The target is Natterin-3 from Elateriformia, and the sequence used may represent one domain of it.

Target sequence: MFPDDLIWENWNSDESLEVPPNAVCGGIDADRSRIYIGRVFHENHLLPAKIIPKKKNAFVAYGGQEHKKSSAQILIENDQNRFEWIEKQGPSIPPNAVKGGTTELGEPLYIGRVWFKGSKTIGKIHPSHGCLYIAFDGLEYGFKKYEIFVRKE

Starting binder sequence: VDELYKKFLEPFEYVPPIQEKIYKELWKNRDNLTEKVLEKIAKKLKLKDKEQRQMVKTGAKRVKKFLAQ

Predicted starting complex, target first:
Amino acid sequence: MFPDDLIWENWNSDESLEVPPNAVCGGIDADRSRIYIGRVFHENHLLPAKIIPKKKNAFVAYGGQEHKKSSAQILIENDQNRFEWIEKQGPSIPPNAVKGGTTELGEPLYIGRVWFKGSKTIGKIHPSHGCLYIAFDGLEYGFKKYEIFVRKE
Amino acid sequence: VDELYKKFLEPFEYVPPIQEKIYKELWKNRDNLTEKVLEKIAKKLKLKDKEQRQMVKTGAKRVKKFLAQ
Repeated sequence: MFPDDLIWENWNSDESLEVPPNAVCGGIDADRSRIYIGRVFHENHLLPAKIIPKKKNAFVAYGGQEHKKSSAQILIENDQNRFEWIEKQGPSIPPNAVKGGTTELGEPLYIGRVWFKGSKTIGKIHPSHGCLYIAFDGLEYGFKKYEIFVRKE
Repeated sequence: VDELYKKFLEPFEYVPPIQEKIYKELWKNRDNLTEKVLEKIAKKLKLKDKEQRQMVKTGAKRVKKFLAQ
């Protein structure tokens, strides 16, 4: 079975409503706000993002910094049992990993999460750098041990 | 081992190899982080990706800020 197409819906921080139905929640922030899986175009990259509706922002890691975004695409899935998080360390990427974006040179980026300072937070897995990057409090942080978002077979 | 450099790196959980190469070069040149030096570092490390070149610029600001404390 070839991979299914992912459903990405536009999300905008100006919305007063809750996230779309079936938005995929992948984490929780230190203040108990839900963190949703997203992606956003930034500097010719398509970057995996964390969307925190309560904070009215999406956040991406790029070039050593956290970047706030007022719009993004949010991941939608009617059957969320199709996905799971698996533990991982080291540079290898499971063949069933969900692609969350690409670099400007075409390298695929994957979706990861890690517990950090009271938050189960979402970031970008950069295979050639061998790590997960997260945006947190203005900075970009790297992790060698993290969970990767995969499609169940 | 340079104890001040270790203190500069302390807030980071993990420094990936590419970022480590960048910080080592920035630290070596920490007394003179001009734009020409940053371009030289990017060229020496063969940084082709715009993001990686931005990491050099961002890292230089962090080194300067740390040393100014």

All structures and binding effects here are model predictions, and experiments might show otherwise.

The first step combined E13Q, in a binder loop, with E51A, in helix 4, and was predicted to impair binding. Q13 kept its contacts with the target's F116 and F143 and added Y141. A51 stayed beside target Y62 but gave up a salt bridge to K124 and a hydrogen bond to the G63 backbone. Those losses may have mattered, although the edits were not separated. The starting design remained the parent sequence.

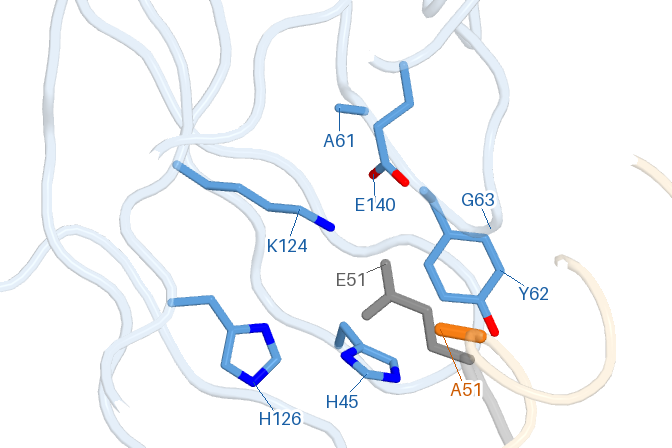
E51A is shown near target Y62, G63 and K124, with the old side chain gray, the new one orange and target residues blue. In every panel, a dashed line is a polar contact in that particular model; the text goes by what most predictions agree on, which may be fewer bonds.

With E51L, predicted binding was essentially unchanged. Leucine also forfeited the bonds to K124 and G63, but it lay against the target's H45 and Y62 and removed a negative charge near target E140. Nonpolar contact and reduced repulsion may have offset the lost bonds. The edit was not kept.

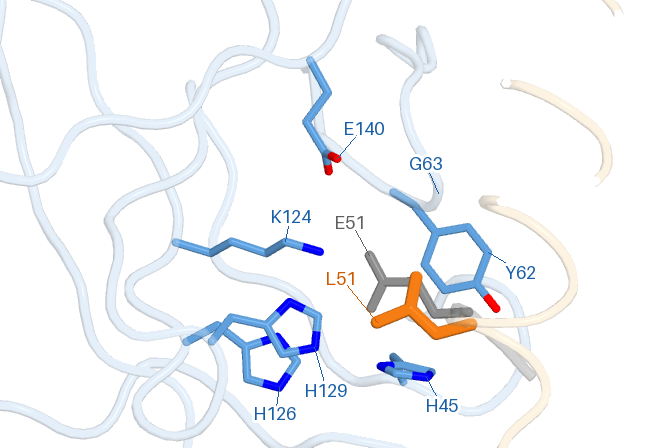
E51L is shown with target H45, Y62, K124 and E140.

Q54Y and T58W, both in helix 4, gave a design predicted to bind worse. Each new aromatic residue hydrogen-bonded to target Q65, and Y54 also reached H67. However, position 58 lost its hydrogen bond to the target's G63 backbone, and binder I18 left target H129. The bulkier pair may have fitted poorly, and the parent sequence was retained.

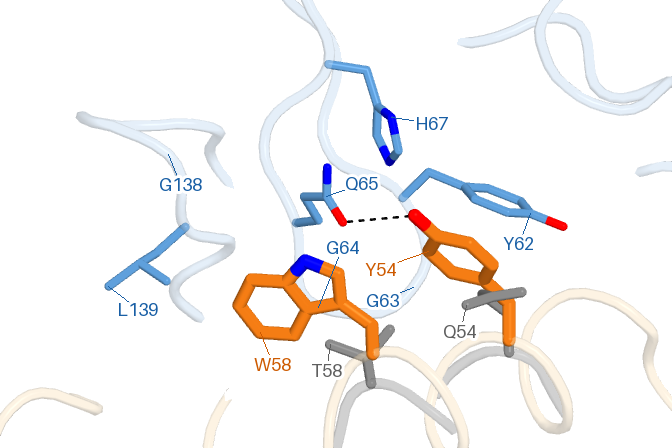
Q54Y and T58W are shown with target G63, G64, Q65 and H67.

Next came the loop edit Y14F together with Q52G in helix 4, which left predicted binding about the same. F14 still rested against the target's G142, F143 and K144, though without the C131 contact or the backbone hydrogen bond to G142. Q52 had only grazed target H129, so glycine had little contact to lose. The tyrosine hydroxyl appeared dispensable, but neither edit was carried forward.

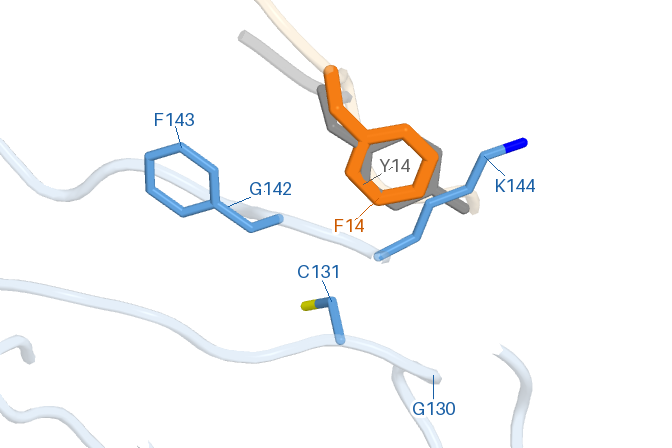
Y14F is shown with target C131, G142, F143 and K144.

E51K was predicted to bind far worse and was discarded. No reliable bound arrangement emerged, so its contacts could not be read. Since glutamate had paired with the target's K124, repulsion between the lysines was a plausible cause. This would explain why a neutral leucine was tolerated where a positive charge was not.

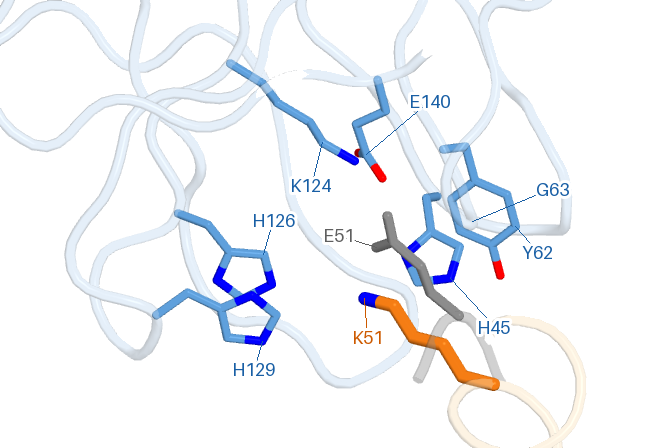
E51K is shown with target Y62, K124 and E140.

The step to T58N improved predicted binding. Asparagine preserved threonine's hydrogen bond to the target's G63 backbone and added one to Q65, while contacts elsewhere shifted in both directions. A small amide can both donate and accept hydrogen bonds, which probably suited these neighboring partners. Tryptophan had reached Q65 only while giving up G63. The T58N design became the parent sequence.

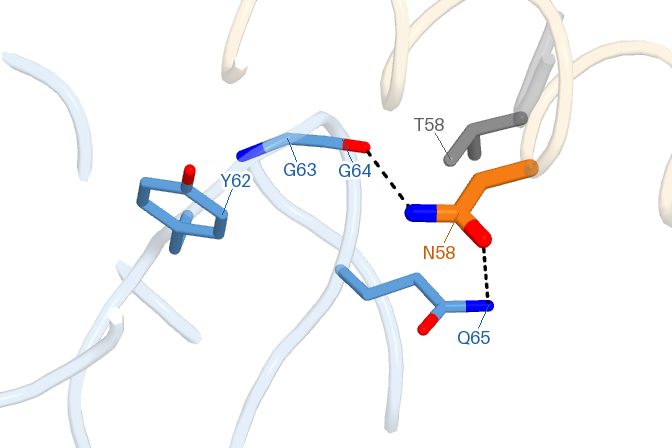
T58N is shown with target G63, G64 and Q65.

In the binder's loop, P16N was predicted to impair binding severely. Proline had nestled against the target's C131, Y133 and G142, whereas asparagine held only C131. The neighboring binder residues F12 and Y14 also lost contacts, with target Y141 and K144 respectively. Proline's ring probably supplied both a nonpolar surface and a restraint on loop shape, so P16 stayed.

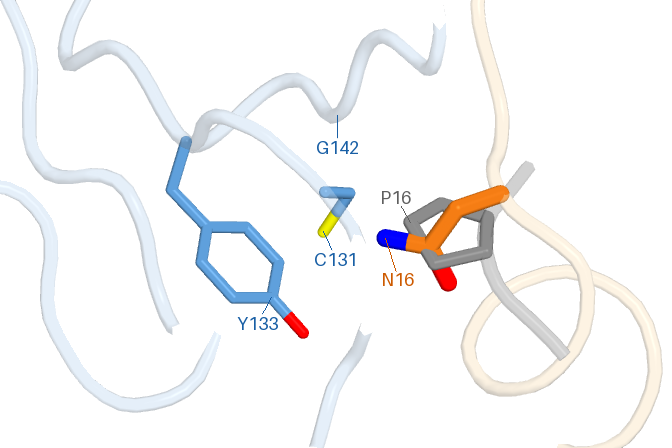
P16N is shown with target C131, Y133 and G142.

Predicted binding was reduced when M55E and R62L were made together in helix 4. E55 still touched target G63 but brought a negative charge close to E140, while binder L62 met target L139 just as arginine had. Charge repulsion was a possible cause, though the pair did not isolate it. Both edits were dropped.

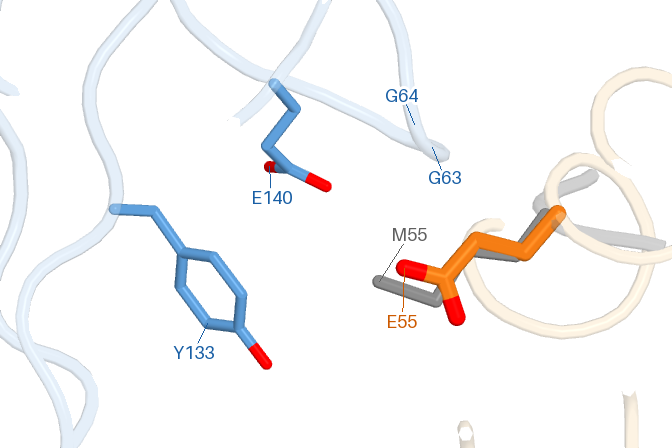
M55E is shown with target G63, Y133 and E140.

I18M, in helix 2, gave a design predicted to bind much worse. Isoleucine had made only light contact with the target's H129 and Y133, and methionine made no lasting contact. So small a loss hardly explained so large an effect. The branched side chain may have helped position the nearby loop, where binder P16 now lost touch with target G142. The edit was rejected.

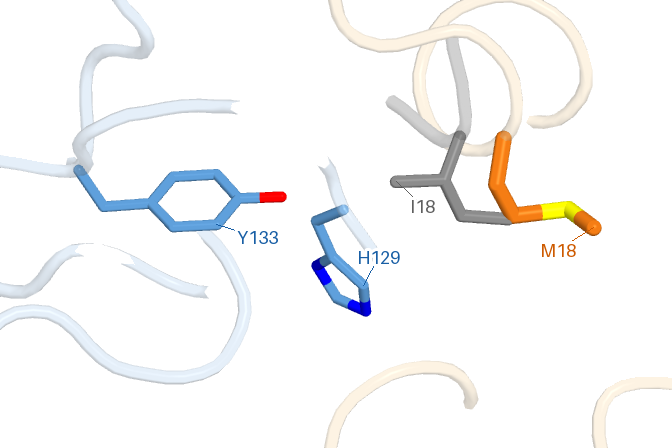
I18M is shown with target H129 and Y133.

The helix 4 pair E51D and Q54E was predicted to improve binding. The shorter D51 retained the salt bridge to target K124 and the hydrogen bond to the G63 backbone, although it remained near E140. E54 settled against target Y62, which glutamine had only brushed. Binder K50 also regained a backbone hydrogen bond to target E104, and binder Q52 met H129. The helix may have seated more snugly, but neither edit could be credited alone. Both entered the parent sequence.

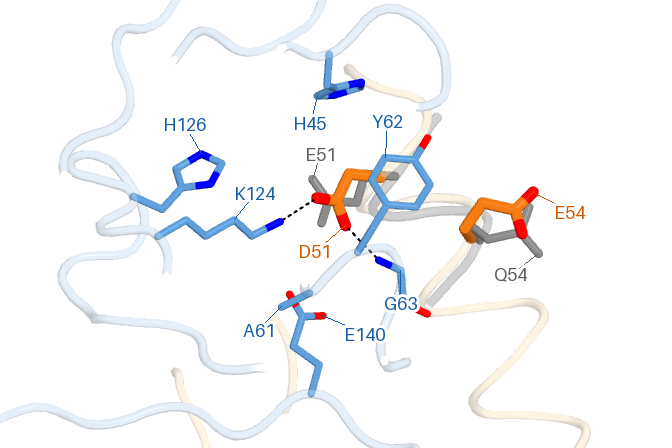
E51D and Q54E are shown with target Y62, G63, K124 and E140.

With K50S, near the start of helix 4, the binder was predicted to bind better. Lysine's salt bridge to target E43 disappeared, but serine formed hydrogen bonds to the target's Y62 and E104 while preserving the backbone bond to E104. Close bonds from a short side chain were probably worth more here than a charge pair at the end of a long, flexible one. S50 joined the parent sequence.

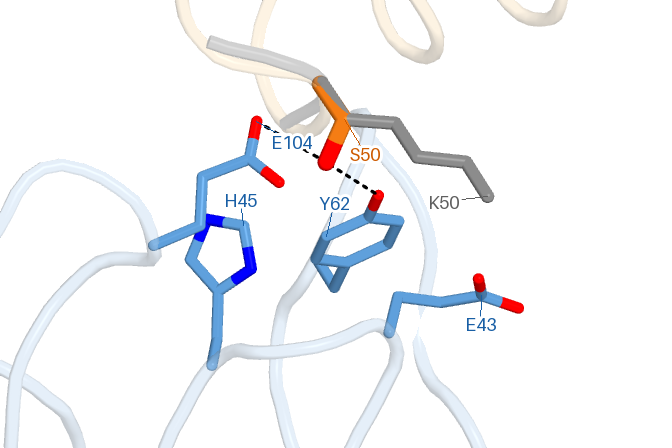
K50S is shown with target E43, Y62 and E104.

Y14A sharply reduced predicted binding. Alanine touched the target's Y141 and F143 and made a backbone hydrogen bond to G142, but no longer reached K144. The loss spread along the binder, with F12 leaving target Y141, P16 leaving C131 and I18 leaving H129. Given the earlier tolerance of phenylalanine, the aromatic ring seemed to be what held this segment in place. Y14 was retained.

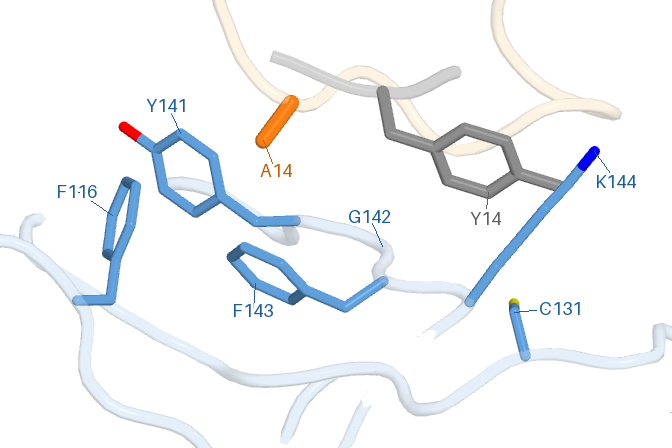
Y14A is shown with target Y141, G142, F143 and K144.

I18V made no appreciable difference to predicted binding. Valine lay against target H129 as isoleucine did in the parent sequence. Both branch at the beta carbon, unlike methionine, which suggested that compact shape mattered more here than length. The parent sequence kept I18.

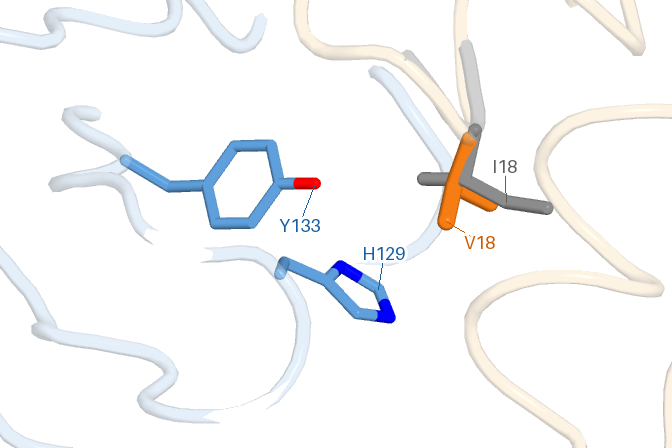
I18V is shown with target H129 and Y133.

D49S, in the loop before helix 4, was predicted to bind far worse. Aspartate had hydrogen-bonded to target H45 and sat closely against H45 and E104, whereas serine scarcely reached either. Removing a negative charge near E104 might have seemed helpful, but the H45 bond and close fit apparently outweighed any repulsion. The edit was set aside.

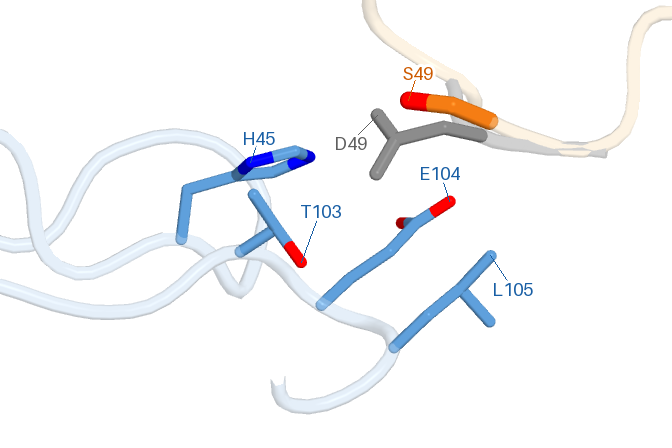
D49S is shown with target H45, E104 and L105.

Predicted binding also fell with M55N. Asparagine touched target G63 just as methionine had, so the local contacts did not explain the decline. Farther away, binder F12 lost the target's L139 and Y141, and P16 lost G142. Together with the earlier design containing E55, this suggested a preference for a nonpolar side chain at binder position 55, and methionine stayed.

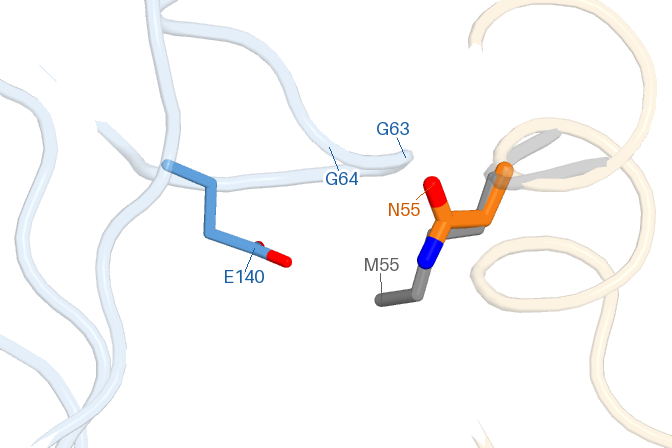
M55N is shown with target G63, G64 and E140.

P16S was predicted to impair binding greatly. Serine gained a hydrogen bond to target Y133 but surrendered the contacts with C131 and G142. Binder F12 again left target Y141, and D49 lost its bond to H45. As with asparagine, a polar group apparently could not replace proline's shape and rigidity. The parent sequence was unchanged.

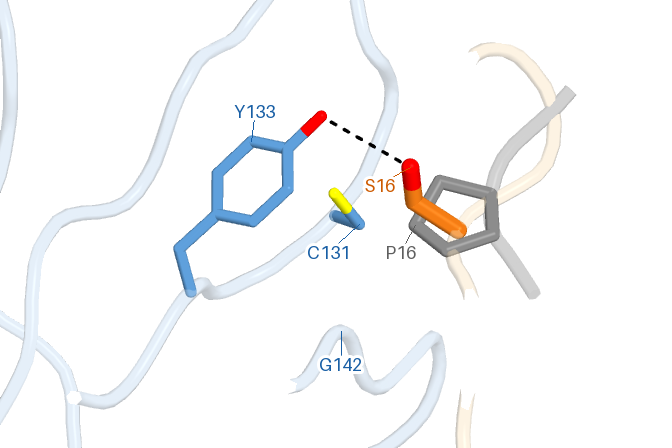
P16S is shown with target C131, Y133 and G142.

The loop edit P11W gave a design predicted to bind worse, and it was not adopted. Tryptophan, like proline, only skimmed target Y141, so its size added no useful contact. The adjacent binder residue F12 lost the target's L139 and Y141, and P16 lost G142. P11 may therefore have contributed indirectly by shaping the loop.

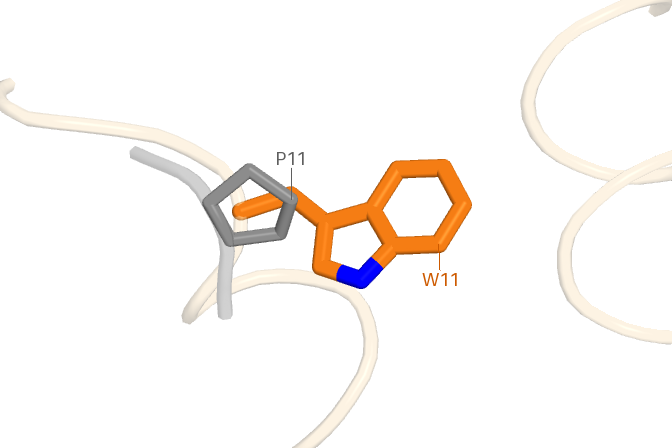
P11W is shown with no target residue close enough to be drawn.

E54Y reduced predicted binding and was likewise discarded. Tyrosine extended beyond target Y62 to G63 and H67 and hydrogen-bonded to Q65, while binder N58 lost its close fit against Q65. The added contacts did not readily explain the decline, though the ring may have crowded its neighbor on the helix. Tyrosine here had now featured in a poorer prediction both alone and with T58W.

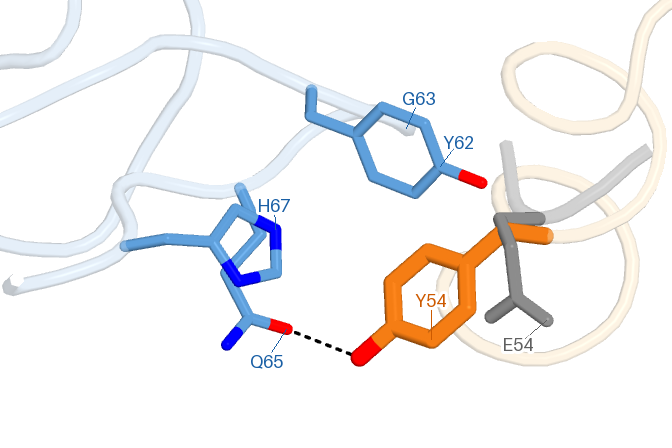
E54Y is shown with target Y62, G63, Q65 and H67.

The best design overall carried K50S, E51D, Q54E and T58N. It was predicted to bind far better than the starting design, and its interface was modelled with confidence.

Final binder sequence: VDELYKKFLEPFEYVPPIQEKIYKELWKNRDNLTEKVLEKIAKKLKLKDSDQREMVKNGAKRVKKFLAQ

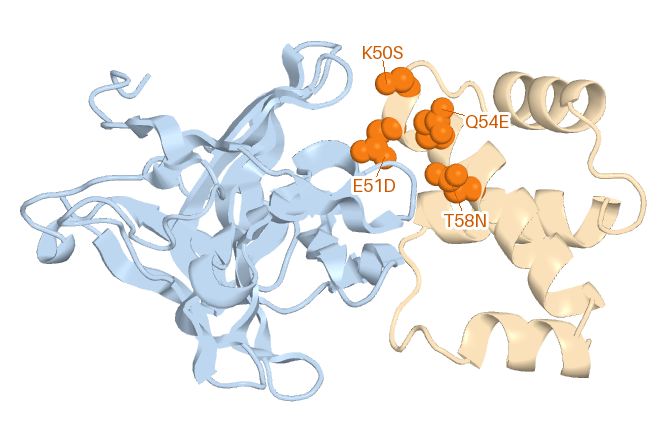
The whole final complex is shown with the target pale blue, the binder pale orange and the side chains that differ from the start as orange spheres.

The predictions favored a binder that met this target with two kinds of surface. One was a largely nonpolar loop and the adjoining helix 2. Binder F12 lay against target L139 and Y141, an aromatic ring at position 14 covered G142 to K144, and P16 fitted against C131 and Y133. A branched isoleucine or valine at position 18 met target H129. Trimming the ring at 14, replacing P11 or P16, and placing methionine at 18 were all disfavored.

The other surface was a set of mostly short polar side chains in and just before helix 4. Binder D49 bonded to target H45, S50 to Y62 and E104, D51 to K124 and the G63 backbone, and N58 to that backbone and Q65. Between them, binder E54 rested against target Y62 and M55 against G63. The predictions favored keeping aspartate at 49 and methionine at 55, using an acid at 51, where leucine was also tolerated, and choosing a small amide at 58. They weighed against a positive charge at 51, a polar replacement at 55 and a bulky tyrosine at 54, even when it touched more of the target.